Researcher: The target is a carboxymuconolactone decarboxylase-like domain-containing protein from Thalassospira.

Target sequence: MNRFDFAKTSPVLFKGLYHASTVFNANTRLSKMLVEIVKCRVSQLNSCSFCLRMHRDDYLKQGGAQDKIDMLATWRNARDFEPDERAALDWAEKLTLRADTAEIDSSFTALQACFSPEEISELTMAIALINAWNRLGVAQHPFA

Starting minibinder: QNLEDKDFESFRLMFQMMNEAEDFKEYISKKLGGMDDEEAEEVDDYVTAAEDKAFDLYIKDGGSVEEAMKKYKEALKKY

In silico complex, binder last:
Amino acid sequence: MNRFDFAKTSPVLFKGLYHASTVFNANTRLSKMLVEIVKCRVSQLNSCSFCLRMHRDDYLKQGGAQDKIDMLATWRNARDFEPDERAALDWAEKLTLRADTAEIDSSFTALQACFSPEEISELTMAIALINAWNRLGVAQHPFA
Amino acid sequence: QNLEDKDFESFRLMFQMMNEAEDFKEYISKKLGGMDDEEAEEVDDYVTAAEDKAFDLYIKDGGSVEEAMKKYKEALKKY
Repeated sequence: MNRFDFAKTSPVLFKGLYHASTVFNANTRLSKMLVEIVKCRVSQLNSCSFCLRMHRDDYLKQGGAQDKIDMLATWRNARDFEPDERAALDWAEKLTLRADTAEIDSSFTALQACFSPEEISELTMAIALINAWNRLGVAQHPFA
Repeated sequence: QNLEDKDFESFRLMFQMMNEAEDFKEYISKKLGGMDDEEAEEVDDYVTAAEDKAFDLYIKDGGSVEEAMKKYKEALKKY
């Protein structure tokens, strides 16, 4: 049922991506709860059920509220999300769904109101990494 | 058939190792009363080496996720 196992077919590339993820986790200034909620949203957008389950479980392990996960798909109209979370989620959606330049510029302006340049750079890396893992997971198996 | 068994073994191993590494670093930090940059880097280097060996058991030597995690946890206990 697997199309391939990336770790076994390309172990050097797998380890490289894994280590980029662990370096991010060890060095980021962003809160783990913010990062996990963003990873959950990106995993929803990319239809990666395995990644979504894992990051949801990590979010809950950190003391996150189940109701916030339940409302995440409708975050734009839910009261459950703070301004910094909303800016991060919008950034994640714009980058994941390949929004146009004007939408990306507007989203970036909202980020600047909440985050330092370093935090914006790190949030962008988190979004890139989860997109990569989501795409590898979905490509590897039809029930990702 | 359980979708998490064979179909996502490498991803399952990855998440288990990351979670274990996080718990281990928290344990060491607590034991030391916090870590300075040099202590944190030393722990990170040790964990990275242990992860690499556990991945090799799974990737190269045909070990199971359970065997790789056992090897990894044993290495962390020796720190």

Modeller: All structures and binding outcomes here are computed, not measured.

Researcher: What does M14A/T48F/F55I do to the binder?

Modeller: It is predicted to be beneficial and is carried forward. On the binder's first helix, the smaller Ala14 keeps target Tyr18 and Trp133 but releases target Phe14. On its second, Phe48 packs against target His19, which threonine only grazed, and Ile55 adds target Lys15. The helices may fit more closely, though no single mutation can take the credit.

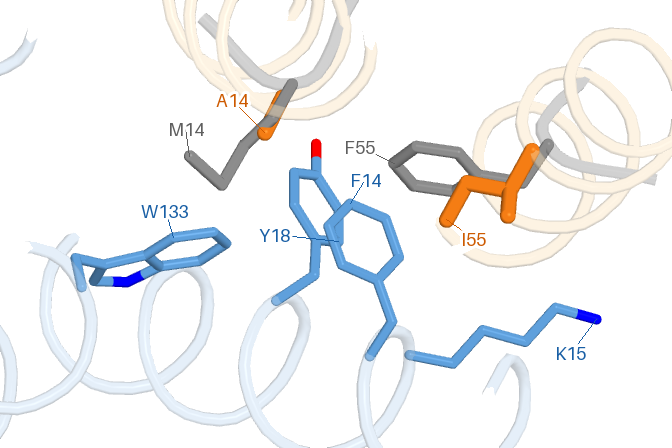
F55I and M14A beside target Phe14, Lys15, Tyr18 and Trp133, with old side chains gray, new ones orange and target residues blue. Each close-up shows one of several predicted models, with close polar atoms joined by dashes; the discussion ignores those that don't recur across predictions.

Researcher: And E4Y/I55F on that design?

Modeller: The pair is predicted to be neutral and is not kept. Binder Tyr4 reaches target Arg53 and Phe143, where glutamate had no stable partner in this design. Binder Phe55 meets the same residues as isoleucine. Extra contacts alone evidently need not help.

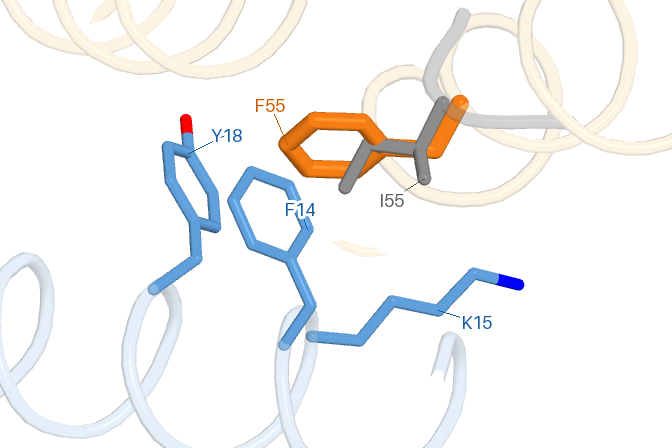
I55F with target Phe14, Lys15 and Tyr18.

Researcher: What about E22W/I59Y?

Modeller: It comes out far behind in the prediction. Binder residue 22 trades its salt bridge with target Lys32 for packing from Asn25 to Val35, while binder residue 59 moves from target Pro11 to Ala7 and Lys8. The whole binder shifts, perhaps to accommodate the two bulky rings.

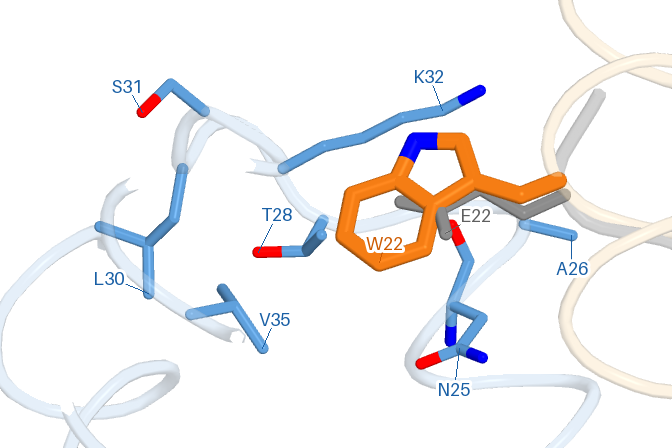
E22W near target Asn25, Lys32 and Val35, with the designs superimposed.

Researcher: How does F11L/M17I/I59F fare?

Modeller: It is predicted to be strongly deleterious, with no reliable binding arrangement. Binder Phe11 had nestled among target Phe50, Cys51, Trp133, Leu136 and Gly137, and leucine may underfill that hydrophobic pocket. Binder Met17 and Ile59, which touched target Tyr18 and Pro11 respectively, also change, so the cause is uncertain.

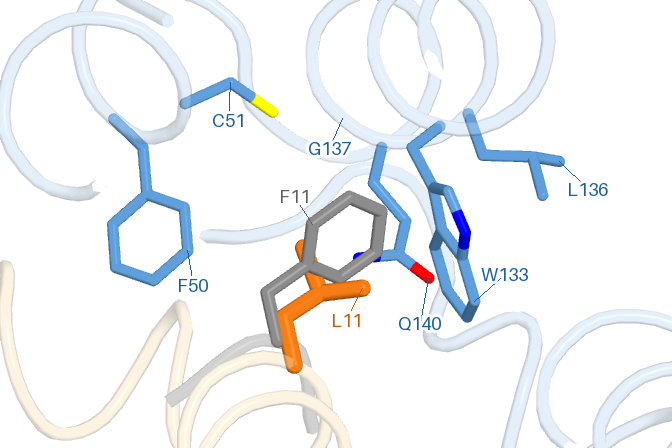
F11L with target Phe50, Trp133 and Leu136.

Researcher: Next is A14T/F15I/D56P.

Modeller: This comes out far behind in the prediction, and the binder's placement becomes uncertain. It loses the Phe15 ring that lay against target Phe50, Met54 and His55, and the Asp56 charge that paired with target Lys15. Proline disrupts helices, and β-branched threonine and isoleucine suit them less well than alanine, so the fold may also suffer.

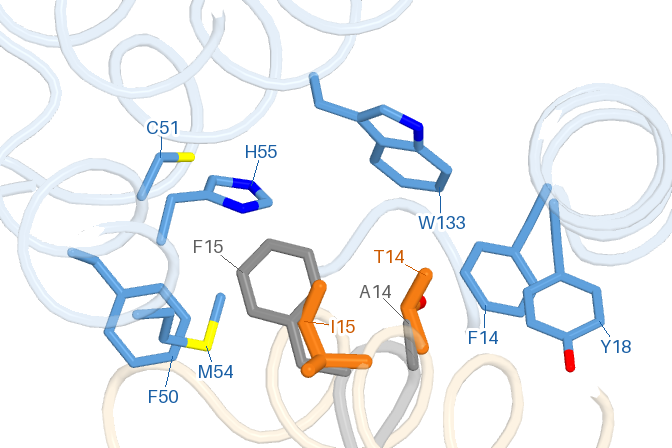
F15I and A14T with target Tyr18, Phe50, Met54 and Trp133.

Researcher: What happens with F8G/M17N/F48Y?

Modeller: The set is predicted to be highly deleterious, leaving no dependable model of the complex. Glycine removes the binder ring covering target Phe50, His141 and Phe143, and may loosen the helix. The other mutations put polar groups where the binder packed against target Tyr18 and His19.

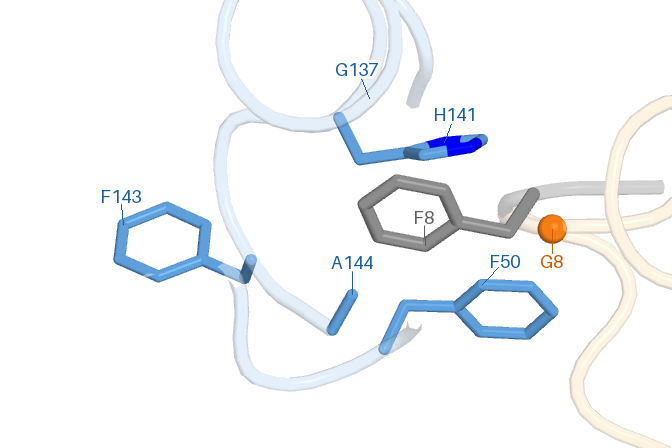
F8G with target Phe50, His141 and Phe143.

Researcher: And N19K/E51Q?

Modeller: It comes out ahead in the prediction and becomes the best design so far. Binder residue 19 turns a hydrogen bond with target Asp58 into a salt bridge. Binder Glu51 had hydrogen-bonded to target Tyr18; glutamine makes a backbone hydrogen bond there and also bonds to target Thr22. Charge pairing could help, as could an amide that both donates and accepts hydrogen bonds.

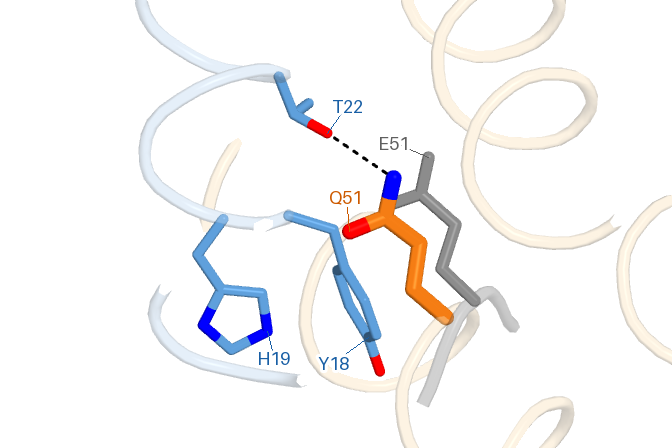
E51Q with target Tyr18, His19 and Thr22.

Researcher: What does R12V/E22S do?

Modeller: It is predicted to be neutral, so it is set aside. Binder Val12 rests against target Phe50, which arginine hardly reached, while binder Ser22 gives up the salt bridge to target Lys32. Either that bridge matters little or the new packing offsets its loss.

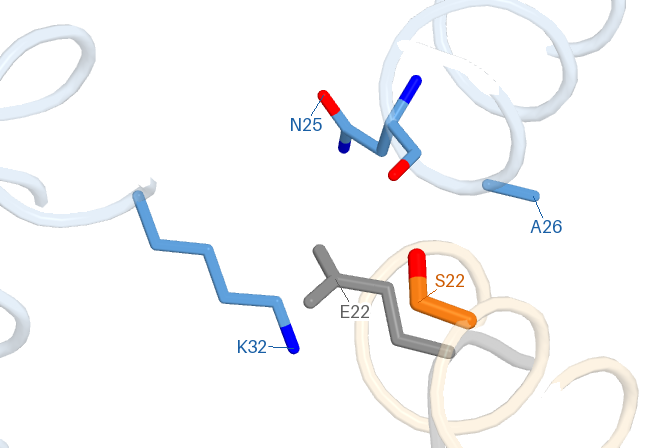
E22S with target Asn25, Ala26 and Lys32.

Researcher: How about F48T/Q51E?

Modeller: Restoring these starting residues is predicted to be deleterious. Binder Phe48 now spans target His19, Thr22 and Val23, whereas threonine merely brushes His19. Binder Glu51 bonds to target Tyr18 but loses Thr22. Both retreat from the same target helix, which probably explains the setback.

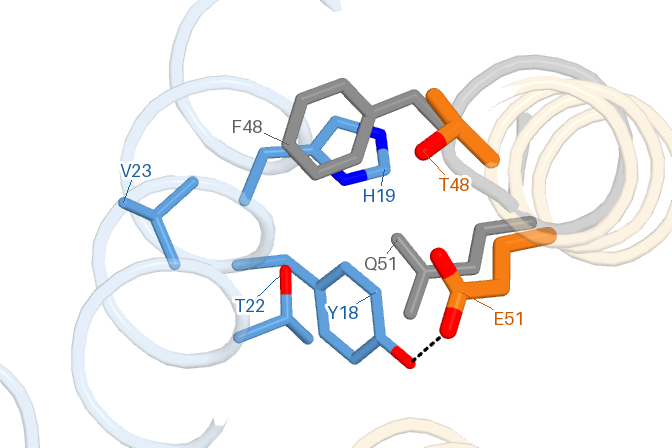
Q51E and F48T with target Tyr18, His19, Thr22 and Val23.

Researcher: And E4R/E22Q?

Modeller: It comes out level in the prediction and is not adopted. Binder residue 4, salt-bridged to target Arg53 in the best design so far, now faces it with a like charge. Binder Gln22 hydrogen-bonds to the backbone of target Asn25, and binder Glu26 takes over the bridge to target Lys32, possibly compensating.

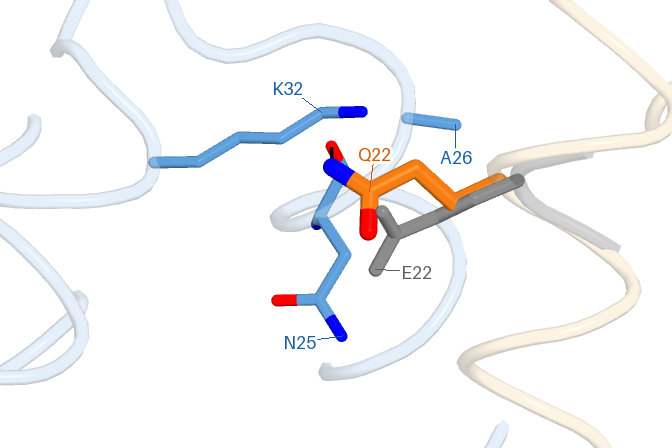
E22Q with target Asn25, Ala26 and Lys32.

Researcher: What comes of F48L/D56Y?

Modeller: The pair falls far behind in the prediction, with no convincing docking. Leucine offers less surface than binder Phe48 did to target His19, Thr22 and Val23, and tyrosine cannot reproduce the binder's Asp56 salt bridge to target Lys15. Either loss could matter.

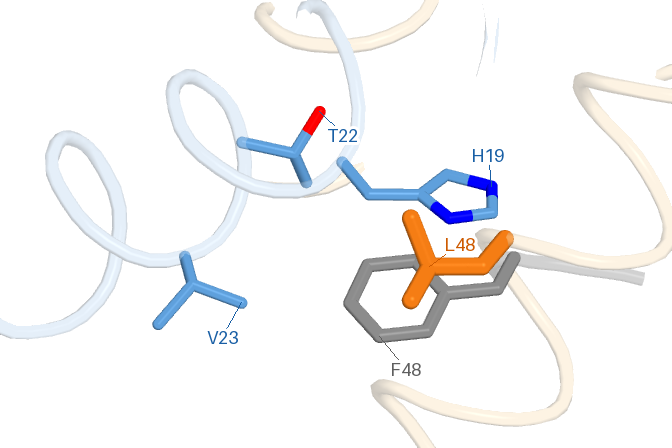
F48L with target His19, Thr22 and Val23, with the designs superimposed.

Researcher: Then F11V/A21F/E22N?

Modeller: It is predicted to be severely deleterious, and no placement is trustworthy. Valine probably leaves a gap where binder Phe11 sat by target Phe50 and Trp133. Binder Phe21 adds bulk where alanine skimmed target Thr22, and binder Asn22 lacks the charge to pair with target Lys32.

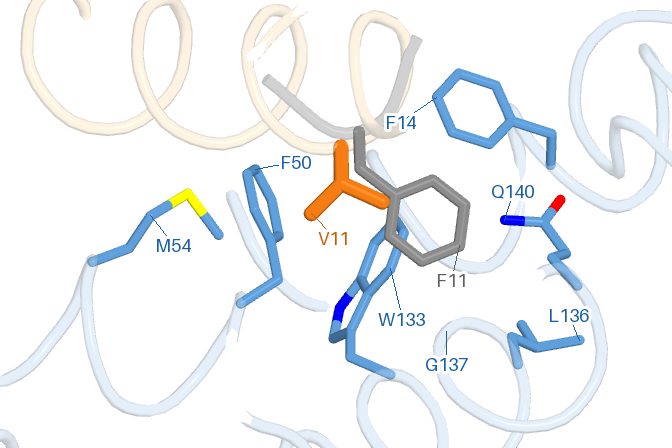
F11V with target Phe50, Trp133 and Leu136.

Researcher: What about F48M/I55F?

Modeller: This is predicted to be beneficial and becomes the best design so far. Binder Ile55 had been left touching only target Tyr18; phenylalanine spreads across Ala7, Pro11, Phe14, Lys15 and Tyr18. Flexible binder Met48 keeps target His19 and Val23 but releases Thr22. I55F was part of a neutral round earlier, so the ring's value may depend on its neighbours.

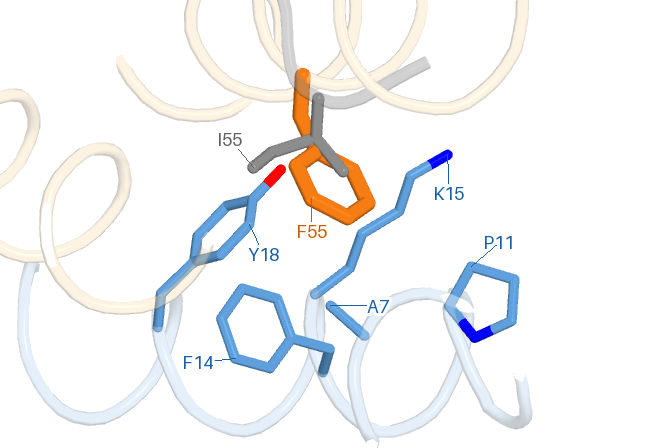
I55F with target Ala7, Pro11, Phe14, Lys15 and Tyr18.

Researcher: And F15L/D44I/D56E?

Modeller: It comes out behind in the prediction. Binder Leu15 keeps target Phe50 and Met54 but loses the ring's contacts with Cys51 and Trp133. Binder residue 44 swaps a hydrogen bond with target Asn27 for packing against Ala26, while binder Glu56 preserves the bridge to target Lys15. Reduced packing at position 15 is a plausible cause.

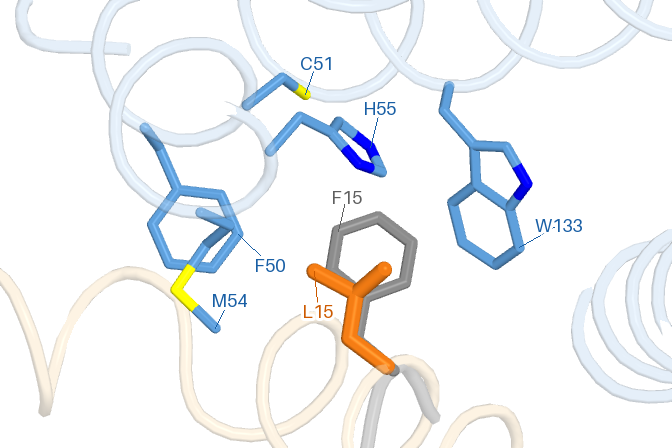
F15L with target Phe50, Cys51, Met54 and Trp133.

Researcher: How does D7E/F8N/D44M compare?

Modeller: It is predicted to be neutral and is not retained. Binder Glu7 touches target His141 without aspartate's hydrogen bond, and binder Asn8 keeps only target Phe50 of the ring's partners. Binder Met44 exchanges the bond to target Asn27 for packing against Val23 and Ala26. That may compensate, or the ring at position 8 may be dispensable.

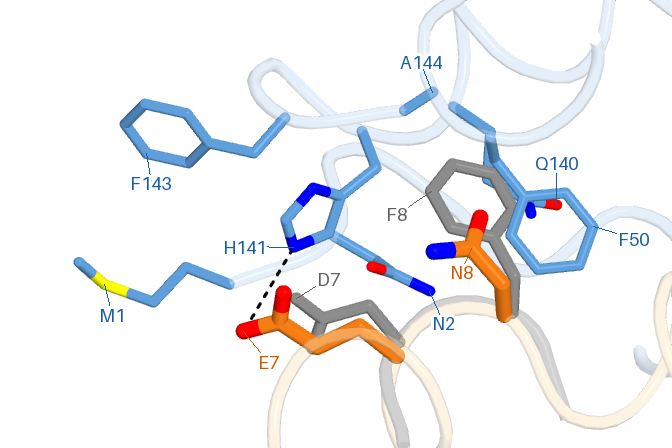
F8N and D7E with target Phe50, His141 and Phe143.

Researcher: What does F11Y/E26I/D52Y do?

Modeller: It comes out far behind in the prediction. Binder Tyr11 stays in the pocket and hydrogen-bonds to the backbone of target Trp133 and Gly137, but loses target Phe14 and Leu136. Binder Ile26 drops the bridge to target Lys32, and binder Tyr52 loses aspartate's hydrogen bonds to target Tyr18 and His19. The new bonds apparently cannot repay these losses and the cost of burying a hydroxyl.

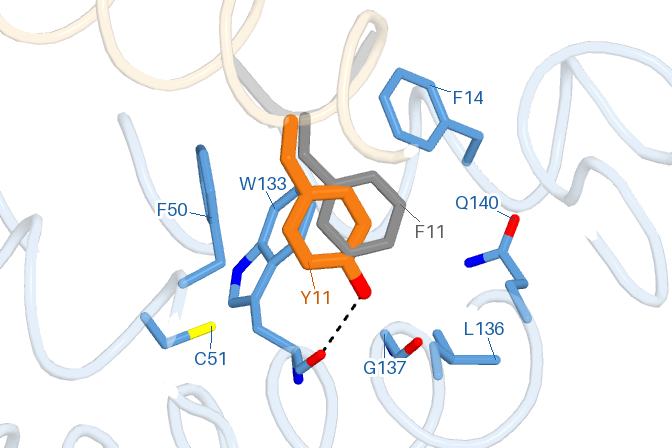
F11Y with target Phe50, Trp133, Leu136 and Gly137.

Researcher: Which design is best overall, and what does this target want?

Modeller: The best comes from the F48M/I55F round and carries M14A/N19K/T48M/E51Q relative to the start, with Phe55 restored. It comes out far ahead of the start in the prediction, with a confidently modelled interface.

Final sequence: QNLEDKDFESFRLAFQMMKEAEDFKEYISKKLGGMDDEEAEEVDDYVMAAQDKAFDLYIKDGGSVEEAMKKYKEALKKY

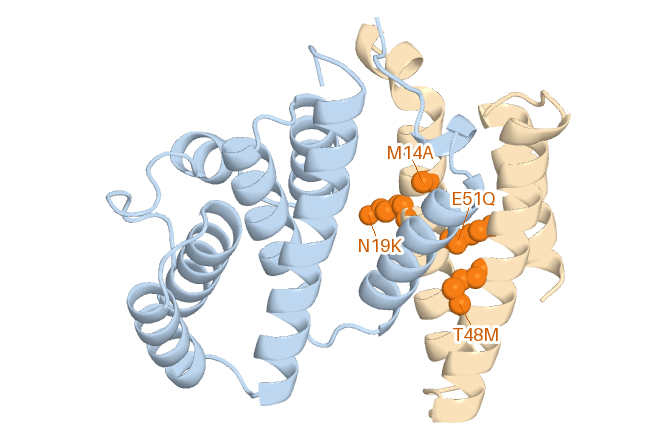
The final complex, with the target pale blue, the binder pale orange and side chains differing from the start as orange spheres.

Modeller: The predictions favor binder phenylalanines at 11 and 15, against target Phe50 and Trp133. They also favor a small binder Ala14 and a broad Phe55 near target Phe14 and Tyr18, with Met48 or Phe48 over target His19 and Val23.

Around that core, the favored designs pair binder Gln51 with target Thr22, binder Asp52 with target Tyr18 and His19, and binder acids at 26 and 56 with target Lys32 and Lys15. Binder Lys19 arrived with a predicted gain, while positions 4, 7, 8, 12 and 22 accept some substitutions.

The predictions argue against replacing binder Phe11 or Phe15, removing the charge at 56, adding bulky rings at 22 or 59, or putting glycine or proline into the helices. Every round combines mutations, so these preferences remain inferences.